Biochemist: The target is 6,7-dimethyl-8-ribityllumazine synthase: MKEIKGNLNAKGVKLVLVVSRFNEFITKQLLEGAVDAYERLGGSKDDLTVVWVPGALEIPLVAKKYAAKEEVDAVVALGCVIRGATYHFEIVANQSASGLMKASLDTGKPIVNGVLTTDTIEQAMERAGTKAGNKGADAVMAAVELAALR

The starting nanobody, numbered sequentially along its chain, is: EVQLQASGGGLVQAGGSLRLSCAASGRTSSIVIYAWFRQAPGKEREFVTAIQRSDGSTSYTDSVKGRFTISRDNAKNTVYLEMNSLKPEDTAVYYCATQGDIGYGSGRGGDNGFYWGQGTQVTVSS

Predicted complex (target, then binder):
């Protein structure tokens, strides 16, 4: 039986973080967790690029653009969408996630979804913390592992 | 769009209480979330608390849990912040803010998904 596994070593991994400004008070915490995780895995800030976009629907286009670059090893999407009164939340959440999946398959590059989609602000804050976990940190760990499988 | 008028700030002794209010006008039917943020001198604006307009679900930053209470009156399009057991570290300019439903393109409204009122100063002396 042949097993192929990526390791969690970010040294030399060129990572792009695409971060939405919508709900920036939360997405800043996701970004902090992502950067911390990347550095703890041996990554250098010199190999890290942060790109700010307006909202979660704008992430897939930009993620695809950077993933298509030969020098980019992986992309992580960081965003926060909180349910409102209308169907718009479900449209944004579903289409953002679908767009990231398509962009990843089209480019053959890891594009990891770190976009929070929650019913409440409290749920989002809980998932962007230090004690209860940070989705930005988890997404970077997945991206580094996948970059090693190339 | 949405205009926000905050009031109720002032000077209070540590351990004291204040009540802030914020009246929304304009396109108030689009409001989904009322929030309070604050900015202490030399610091970035930070989240304090929010309430969802529809079901009244609340969220609080840890440093104010048990001391601050957010509430809303949907008929008046007004949000309130009851601040009890005030501490000198609560000294800041307090901003009310609203978030509408997520729109396409220009539906971002305001700054980073929020419309902001002018601030009201809260000063807590020791």
């Amino acid at each position: 039986m042949k097993e192929i596994k990526g390791n969690l070593n970010a040294k030399g991994v060129k990572l792009v973080l695409v971060v939405s400004r919508f709900n920036e008070f939360i997405t800043k915490q996701l970004l902090e967790g992502a950067v911390d995780a990347y550095e703890r895995l041996g990554g250098s800030k010199d190999d890290l690029t942060v790109v700010w976009v307006p909202g979660a629907l704008e992430i897939p286009l930009v993620a695809k653009k950077y993933a298509a670059k030969e020098e980019v090893d992986a992309v992580v999407a960081l965003g926060c969408v909180i349910r409102g009164a209308t169907y718009h939340f479900e449209i944004v959440a579903n289409q953002s996630a679908s767009g990231l999946m398509k962009a990843s398959l089209d480019t053959g590059k890891p594009i990891v979804n770190g976009v929070l989609t929650t019913d409440t602000i409290e749920q989002a804050m809980e998932r962007a913390g230090t004690k209860a976990g940070n989705k930005g940190a988890d997404a970077v760990m997945a991206a580094v592992e996948l970059a090693a499988l190339r | 769009e949405v205009q926000l008028q905050a009031s109720g700030g002032g000077l209070v002794q540590a351990g004291g209480s204040l009540r802030l209010s914020c009246a929304a006008s304009g396109r108030t039917s689009s409001i989904v979330i009322y929030a309070w943020f604050r900015q202490a001198p030399g610091k970035e604006r930070e989240f304090v608390t929010a309430i969802q307009r529809s079901d009244g679900s609340t969220s609080y930053t840890d440093s104010v849990k048990g001391r601050f209470t957010i509430s809303r009156d949907n008929a008046k399009n007004t949000v309130y912040l009851e601040m009890n057991s005030l501490k000198p570290e609560d000294t800041a300019v307090y901003y009310c803010a609203t978030q509408g439903d997520i729109g396409y393109g220009s539906g971002r409204g305001g700054d980073n998904g929020f419309y902001w009122g002018q601030g009201t100063q809260v000063t807590v002396s020791s």

Structural biologist: All structures and effects here are predicted, and none is measured.

Biochemist: Would D101T+I102T+F114S make a stronger or weaker binder?

Structural biologist: Much weaker, by prediction. In the starting CDR3, Asp101 hydrogen-bonds to target Thr86, Ile102 rests against target Phe22 and Val92, and Phe114 meets target Phe25. The variant has no reliable placement, and the blame cannot be divided among its mutations.

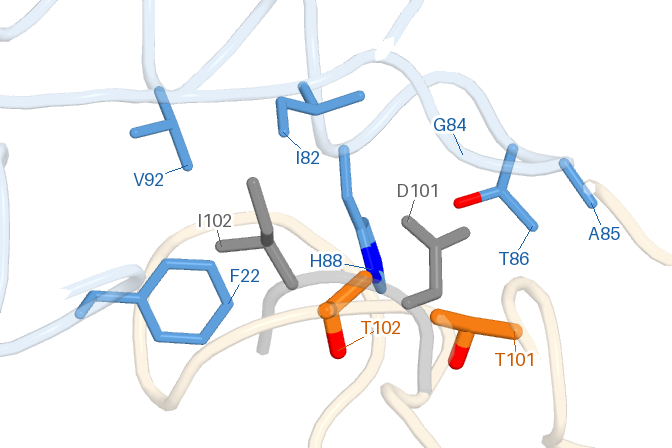
D101T+I102T overlaid on the earlier pose near target Phe22, Thr86 and Val92, with old side chains gray, new ones orange and target residues blue. Here and below, any dashes link polar atoms that lie close in one sampled model; the discussion ignores those that don't recur across predictions.

Biochemist: Does T58H+D101H+F114I increase binding, decrease it or leave it unchanged?

Structural biologist: A large decrease is predicted, again without a trustworthy pose. Binder Thr58 only grazes target Glu122, so losing Asp101 or Phe114 seems the likelier cause.

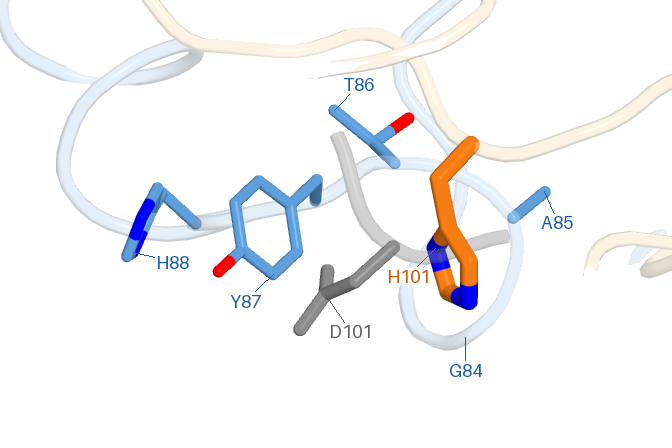
D101H beside target Gly84, Ala85 and Thr86.

Biochemist: What affinity change is expected for S59H+I102K+R108Y?

Structural biologist: None to speak of. In CDR2, His59 gives up serine's hydrogen bond to target Glu122 but lies against it and Met125. Binder Lys102 loses isoleucine's hydrophobic contacts, while position 108 goes from marginal contact to nothing steady. Gains and losses may cancel.

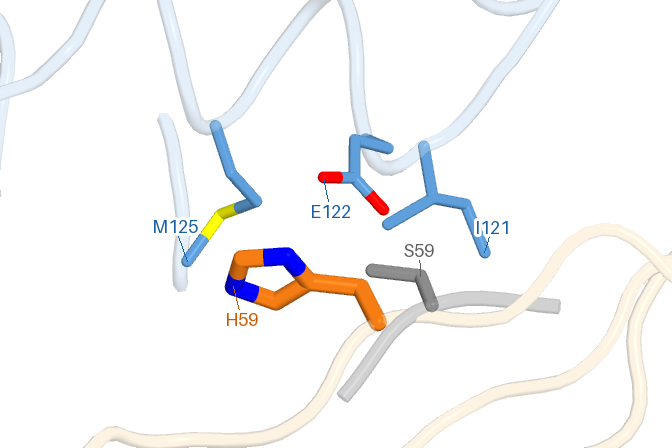
S59H with target Ile121, Glu122 and Met125.

Biochemist: Is I102N+N112Q+G113W likely to reinforce the interaction?

Structural biologist: No, it is predicted to undermine it badly, leaving no dependable pose. Binder Asn112 had hydrogen-bonded to target Asn23 and Glu24. Tryptophan might also crowd the spot where Gly113 skims target Phe22, but no mutation is isolated.

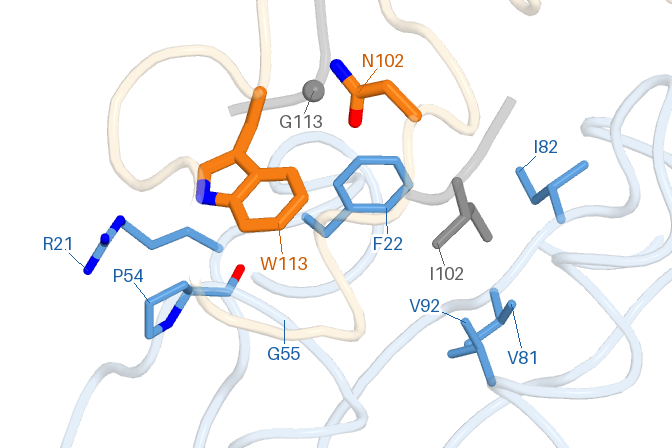
I102N and G113W near target Arg21, Phe22 and Val92.

Biochemist: Does D101W leave binding unchanged?

Structural biologist: No, predicted binding falls sharply, with no convincing placement. This isolates binder Asp101. Its small carboxylate probably suits the target's Gly84–Thr86 loop by accepting hydrogen bonds, which a bulky indole cannot reproduce.

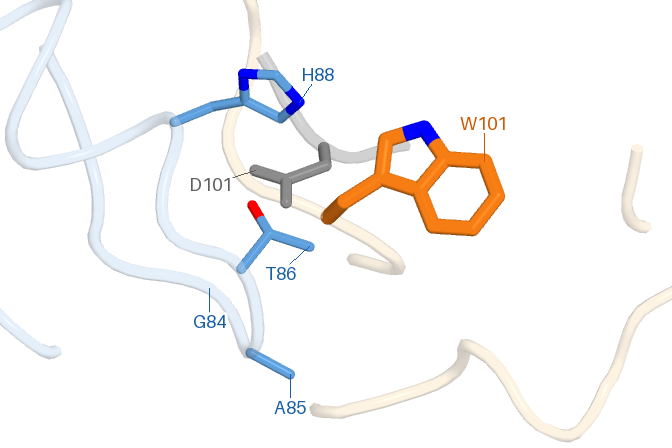
D101W beside target Gly84, Ala85 and Thr86.

Biochemist: Could I33Y boost binding?

Structural biologist: No, modelled binding stays level. In CDR1, Tyr33 keeps isoleucine's contact with target Ile121, reaches Phe25 and hydrogen-bonds to Asn23. Apparently offsetting that, binder Asp101 and Asn112 lose bonds to the target backbone, and framework Glu44 loses its salt bridge to target Lys28.

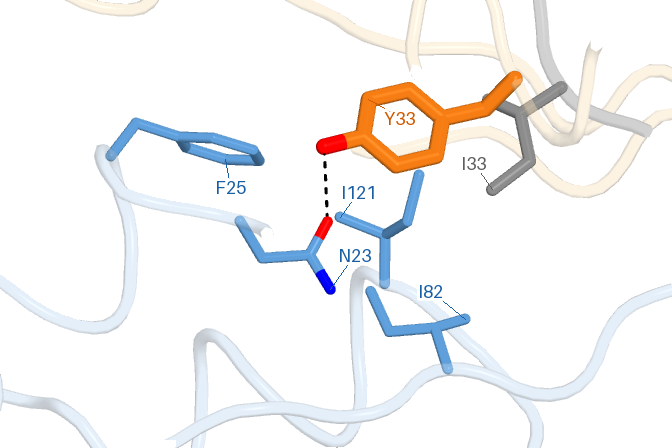
I33Y among target Asn23, Phe25 and Ile121.

Biochemist: With S54R, would you call the binder stronger or weaker?

Structural biologist: Stronger, as predicted, so this becomes the working design. Ser54 in CDR2 has no stable contact, and the longer arginine just brushes target Arg83. So faint a contact hardly explains the gain.

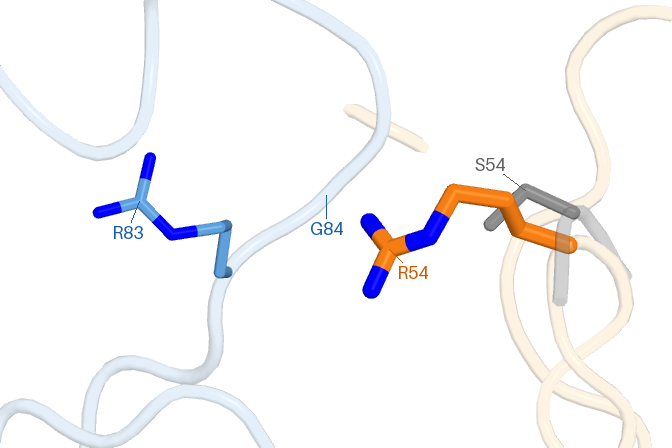
S54R near target Arg83 and Gly84.

Biochemist: How would you classify the effect of adding A50G+S57D+D101R?

Structural biologist: As a large predicted decrease. Binder positions 50 and 57 remain peripheral. Asp101 now bonds to the backbone of target Ala85 and Thr86, whereas Arg101 scarcely reaches Thr86, plausibly because it is long and donates hydrogen bonds. Binder Gln52 also loses its bond to target Ile121.

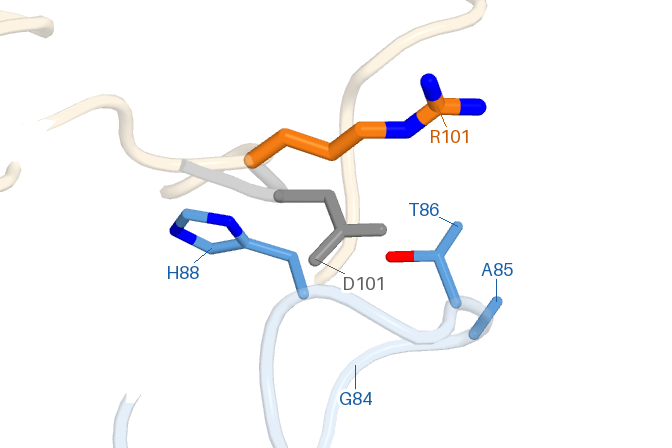
D101R beside target Gly84, Ala85 and Thr86.

Biochemist: What is the expected affinity change for V32E?

Structural biologist: An increase, and the working design takes it on. Glu32 in CDR1 sits against target Gly84 just as valine does, so the benefit may be indirect. Binder Arg54 now settles against target Arg83 and bonds to Asp119's backbone, while binder Gln52 gains packing with target Ile121.

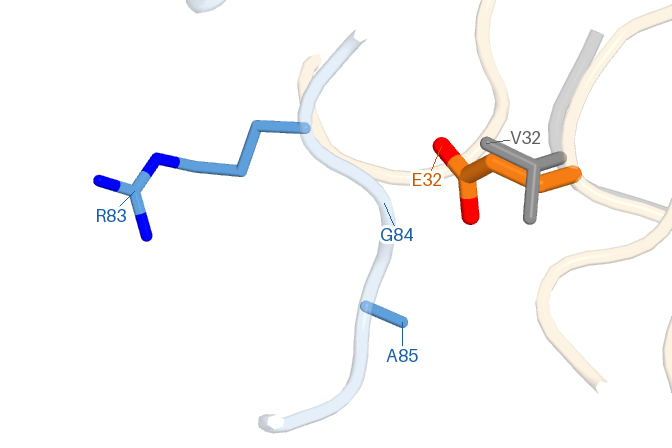
V32E with target Arg83, Gly84 and Ala85.

Biochemist: Would Y104Q+G107A+F114L reinforce the interaction?

Structural biologist: No, it is predicted to be severely undermined. Binder Gln104 gains contacts with target Phe22, Val81 and Ile82, and Ala107 meets target Pro54. But Leu114 loses phenylalanine's aromatic contact with target Phe25, and binder Arg54, Ser59 and Asn112 also lose interactions. Phe114 is a suspect, without being isolated.

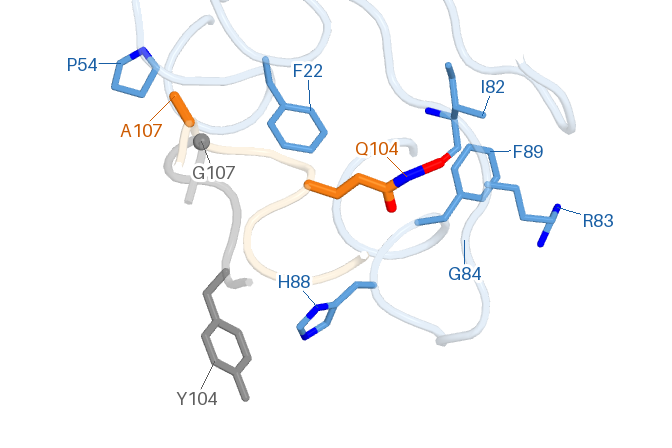
Y104Q and G107A near target Phe22, Pro54 and Ile82, with the old binder overlaid on the new pose.

Biochemist: Is binding unchanged by I102G?

Structural biologist: Yes, essentially, in the prediction. Binder Ile102 no longer has a steady contact in the working design, and glycine only skims target His88. The side chain appears dispensable here.

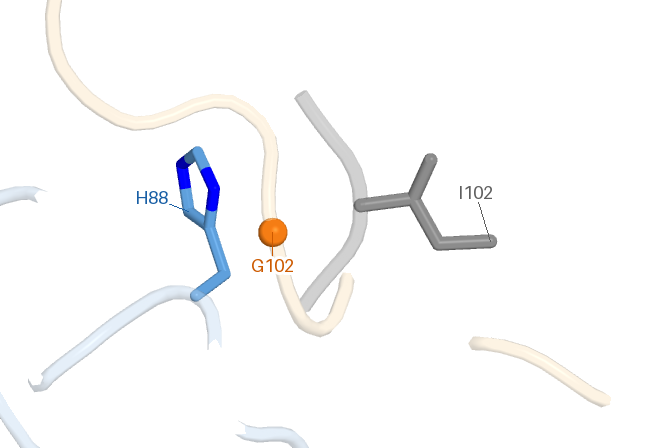
I102G near target His88.

Biochemist: Might Y104M boost binding?

Structural biologist: No, it is expected to stay level. Binder Tyr104 only grazes target Leu57 and His88 in this pose, and methionine is similarly loose near target Phe22 and Pro54. Neither seems to anchor the loop.

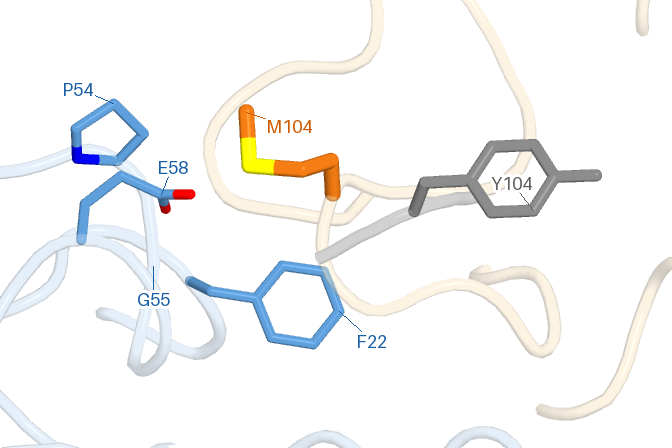
Y104M near target Phe22, Pro54, Gly55 and Glu58, with the old binder overlaid on the new pose.

Biochemist: Does Q52L give a stronger or weaker binder?

Structural biologist: Far weaker, computationally. Gln52 in CDR2 bonds to the backbone of target Asp119 and Ile121 while nestling against Thr120. Leucine has no amide for that job and makes only glancing contact. Binder Ser59 also loses its bond to target Glu122, suggesting that glutamine helps seat the loop.

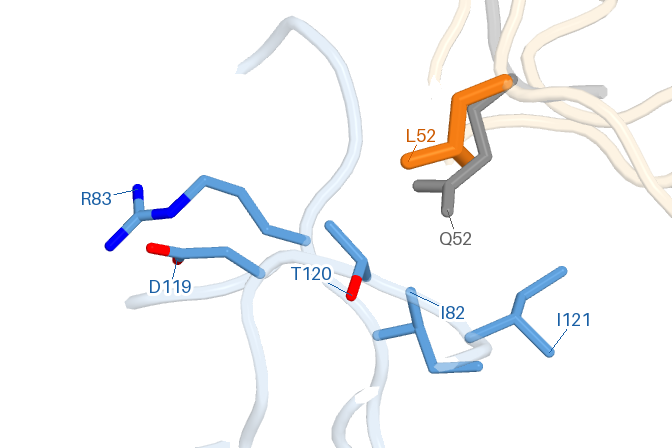
Q52L with target Asp119, Thr120 and Ile121.

Biochemist: Is binding increased, decreased or unchanged by G100L+I102G+N112S?

Structural biologist: Increased, by prediction, and all three enter the working design. Binder Ser112 retains asparagine's hydrogen bonds to target Asn23 and Glu24, though it sheds the packing on Arg21 and Glu24. Leu100 has no steady target contact, and I102G alone was neutral. CDR3 may sit better, but these contacts don't explain the gain.

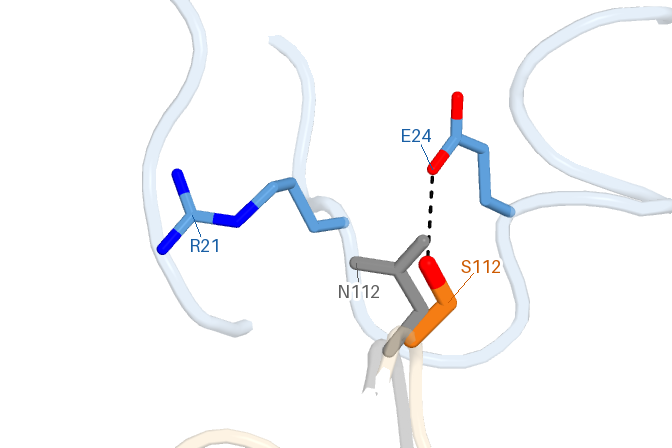
N112S beside target Arg21 and Glu24.

Biochemist: What affinity change do you expect from R54Q?

Structural biologist: A decrease. Binder Gln54 moves to target Ala85, abandoning arginine's contacts with Arg83 and Asp119. Binder Glu32 gains a bond to Ala85, but Asp101 loses its own, and framework Lys65 loses a salt bridge to target Glu122. Arginine's reach probably matters, since serine also fares worse.

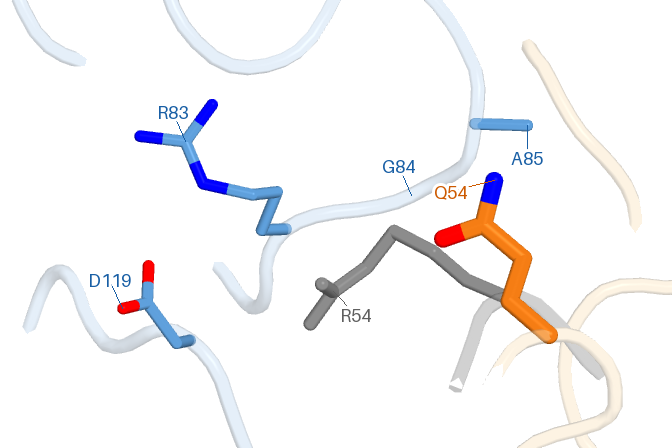
R54Q among target Arg83, Ala85 and Asp119.

Biochemist: Is G113D likely to reinforce the interaction?

Structural biologist: No, it is predicted to undermine it. Binder Asp113 presses on target Phe22 and bonds to Asn23's backbone, and Arg54 gains a bond to target Arg83. However, neighboring Ser112 loses its bonds to target Asn23 and Glu24. Glycine may allow the backbone shape they require.

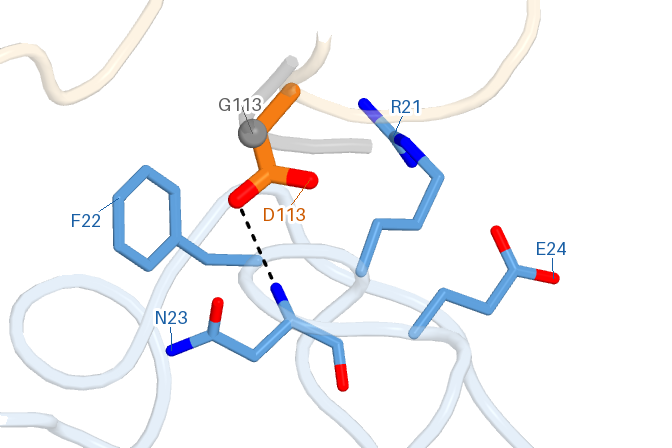
G113D near target Phe22, Asn23 and Glu24.

Biochemist: Does T58N+Y104W+S112H leave binding unchanged?

Structural biologist: No, modelled binding drops steeply. Binder Tyr104 now rests on target Phe22, Val81 and Val92; tryptophan trades Val81 for packing and a hydrogen bond with His88. Binder His112 keeps serine's bonds, and Asn58 stays peripheral. Yet Arg54 and Ser59 lose their bonds to the target backbone, so the larger CDR3 residues may displace CDR2.

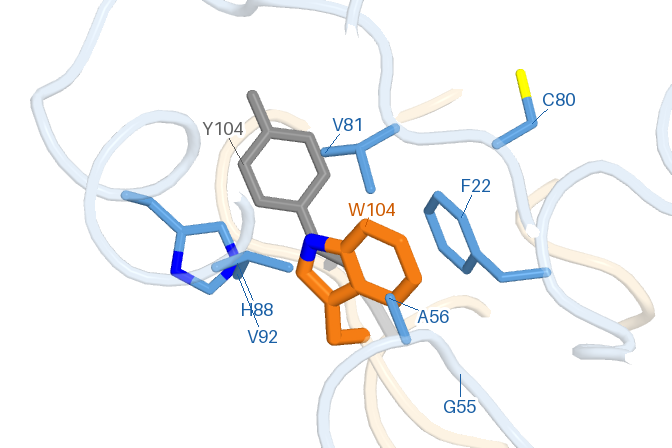
Y104W among target Phe22, Val81, His88 and Val92.

Biochemist: Which design comes out best overall?

Structural biologist: The one carrying V32E+S54R+G100L+I102G+N112S, with a confidently modelled interface and far better predicted binding than the start: EVQLQASGGGLVQAGGSLRLSCAASGRTSSIEIYAWFRQAPGKEREFVTAIQRRDGSTSYTDSVKGRFTISRDNAKNTVYLEMNSLKPEDTAVYYCATQLDGGYGSGRGGDSGFYWGQGTQVTVSS

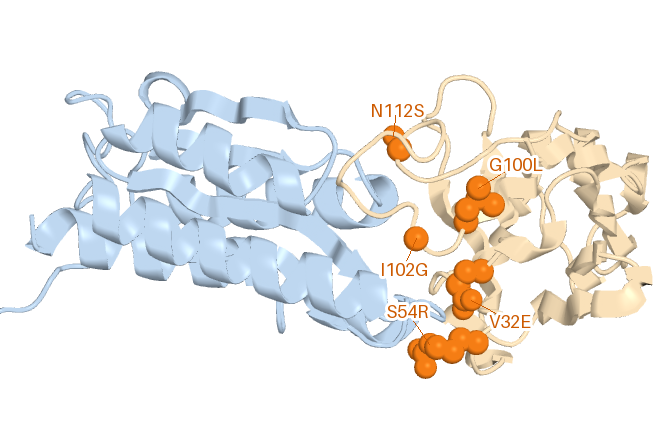
The whole final complex, with the target pale blue, the binder pale orange and side chains that differ from the start as orange spheres.

Biochemist: What does this target want from a binder?

Structural biologist: The predictions favor polar side chains matched to its backbone. On the binder, that means a small carboxylate at 101 for target Ala85 and Thr86, an amide at 52 for target Asp119 and Ile121, and arginine at 54 reaching target Arg83 and Asp119. Glutamate at 32 seems to support this arrangement. Binder Gln99 and Ser112 hold the target's Asn23–Glu24 stretch, with glycine favored at 113, while binder Ser59 and Lys65 engage target Glu122.

Hydrophobic contacts complete the modelled interface, though their individual importance is less certain. Binder Phe37, Phe47 and Phe114 gather around target Phe25, Ile33 meets target Ile121, and Tyr104 covers target Phe22, Val81 and Val92. Position 102 appears to need no side chain.

The predictions argue against bulk or positive charge at binder position 101, a nonpolar replacement at 52, shortening Arg54, and any new contact that costs the existing hydrogen bonds to the target's backbone.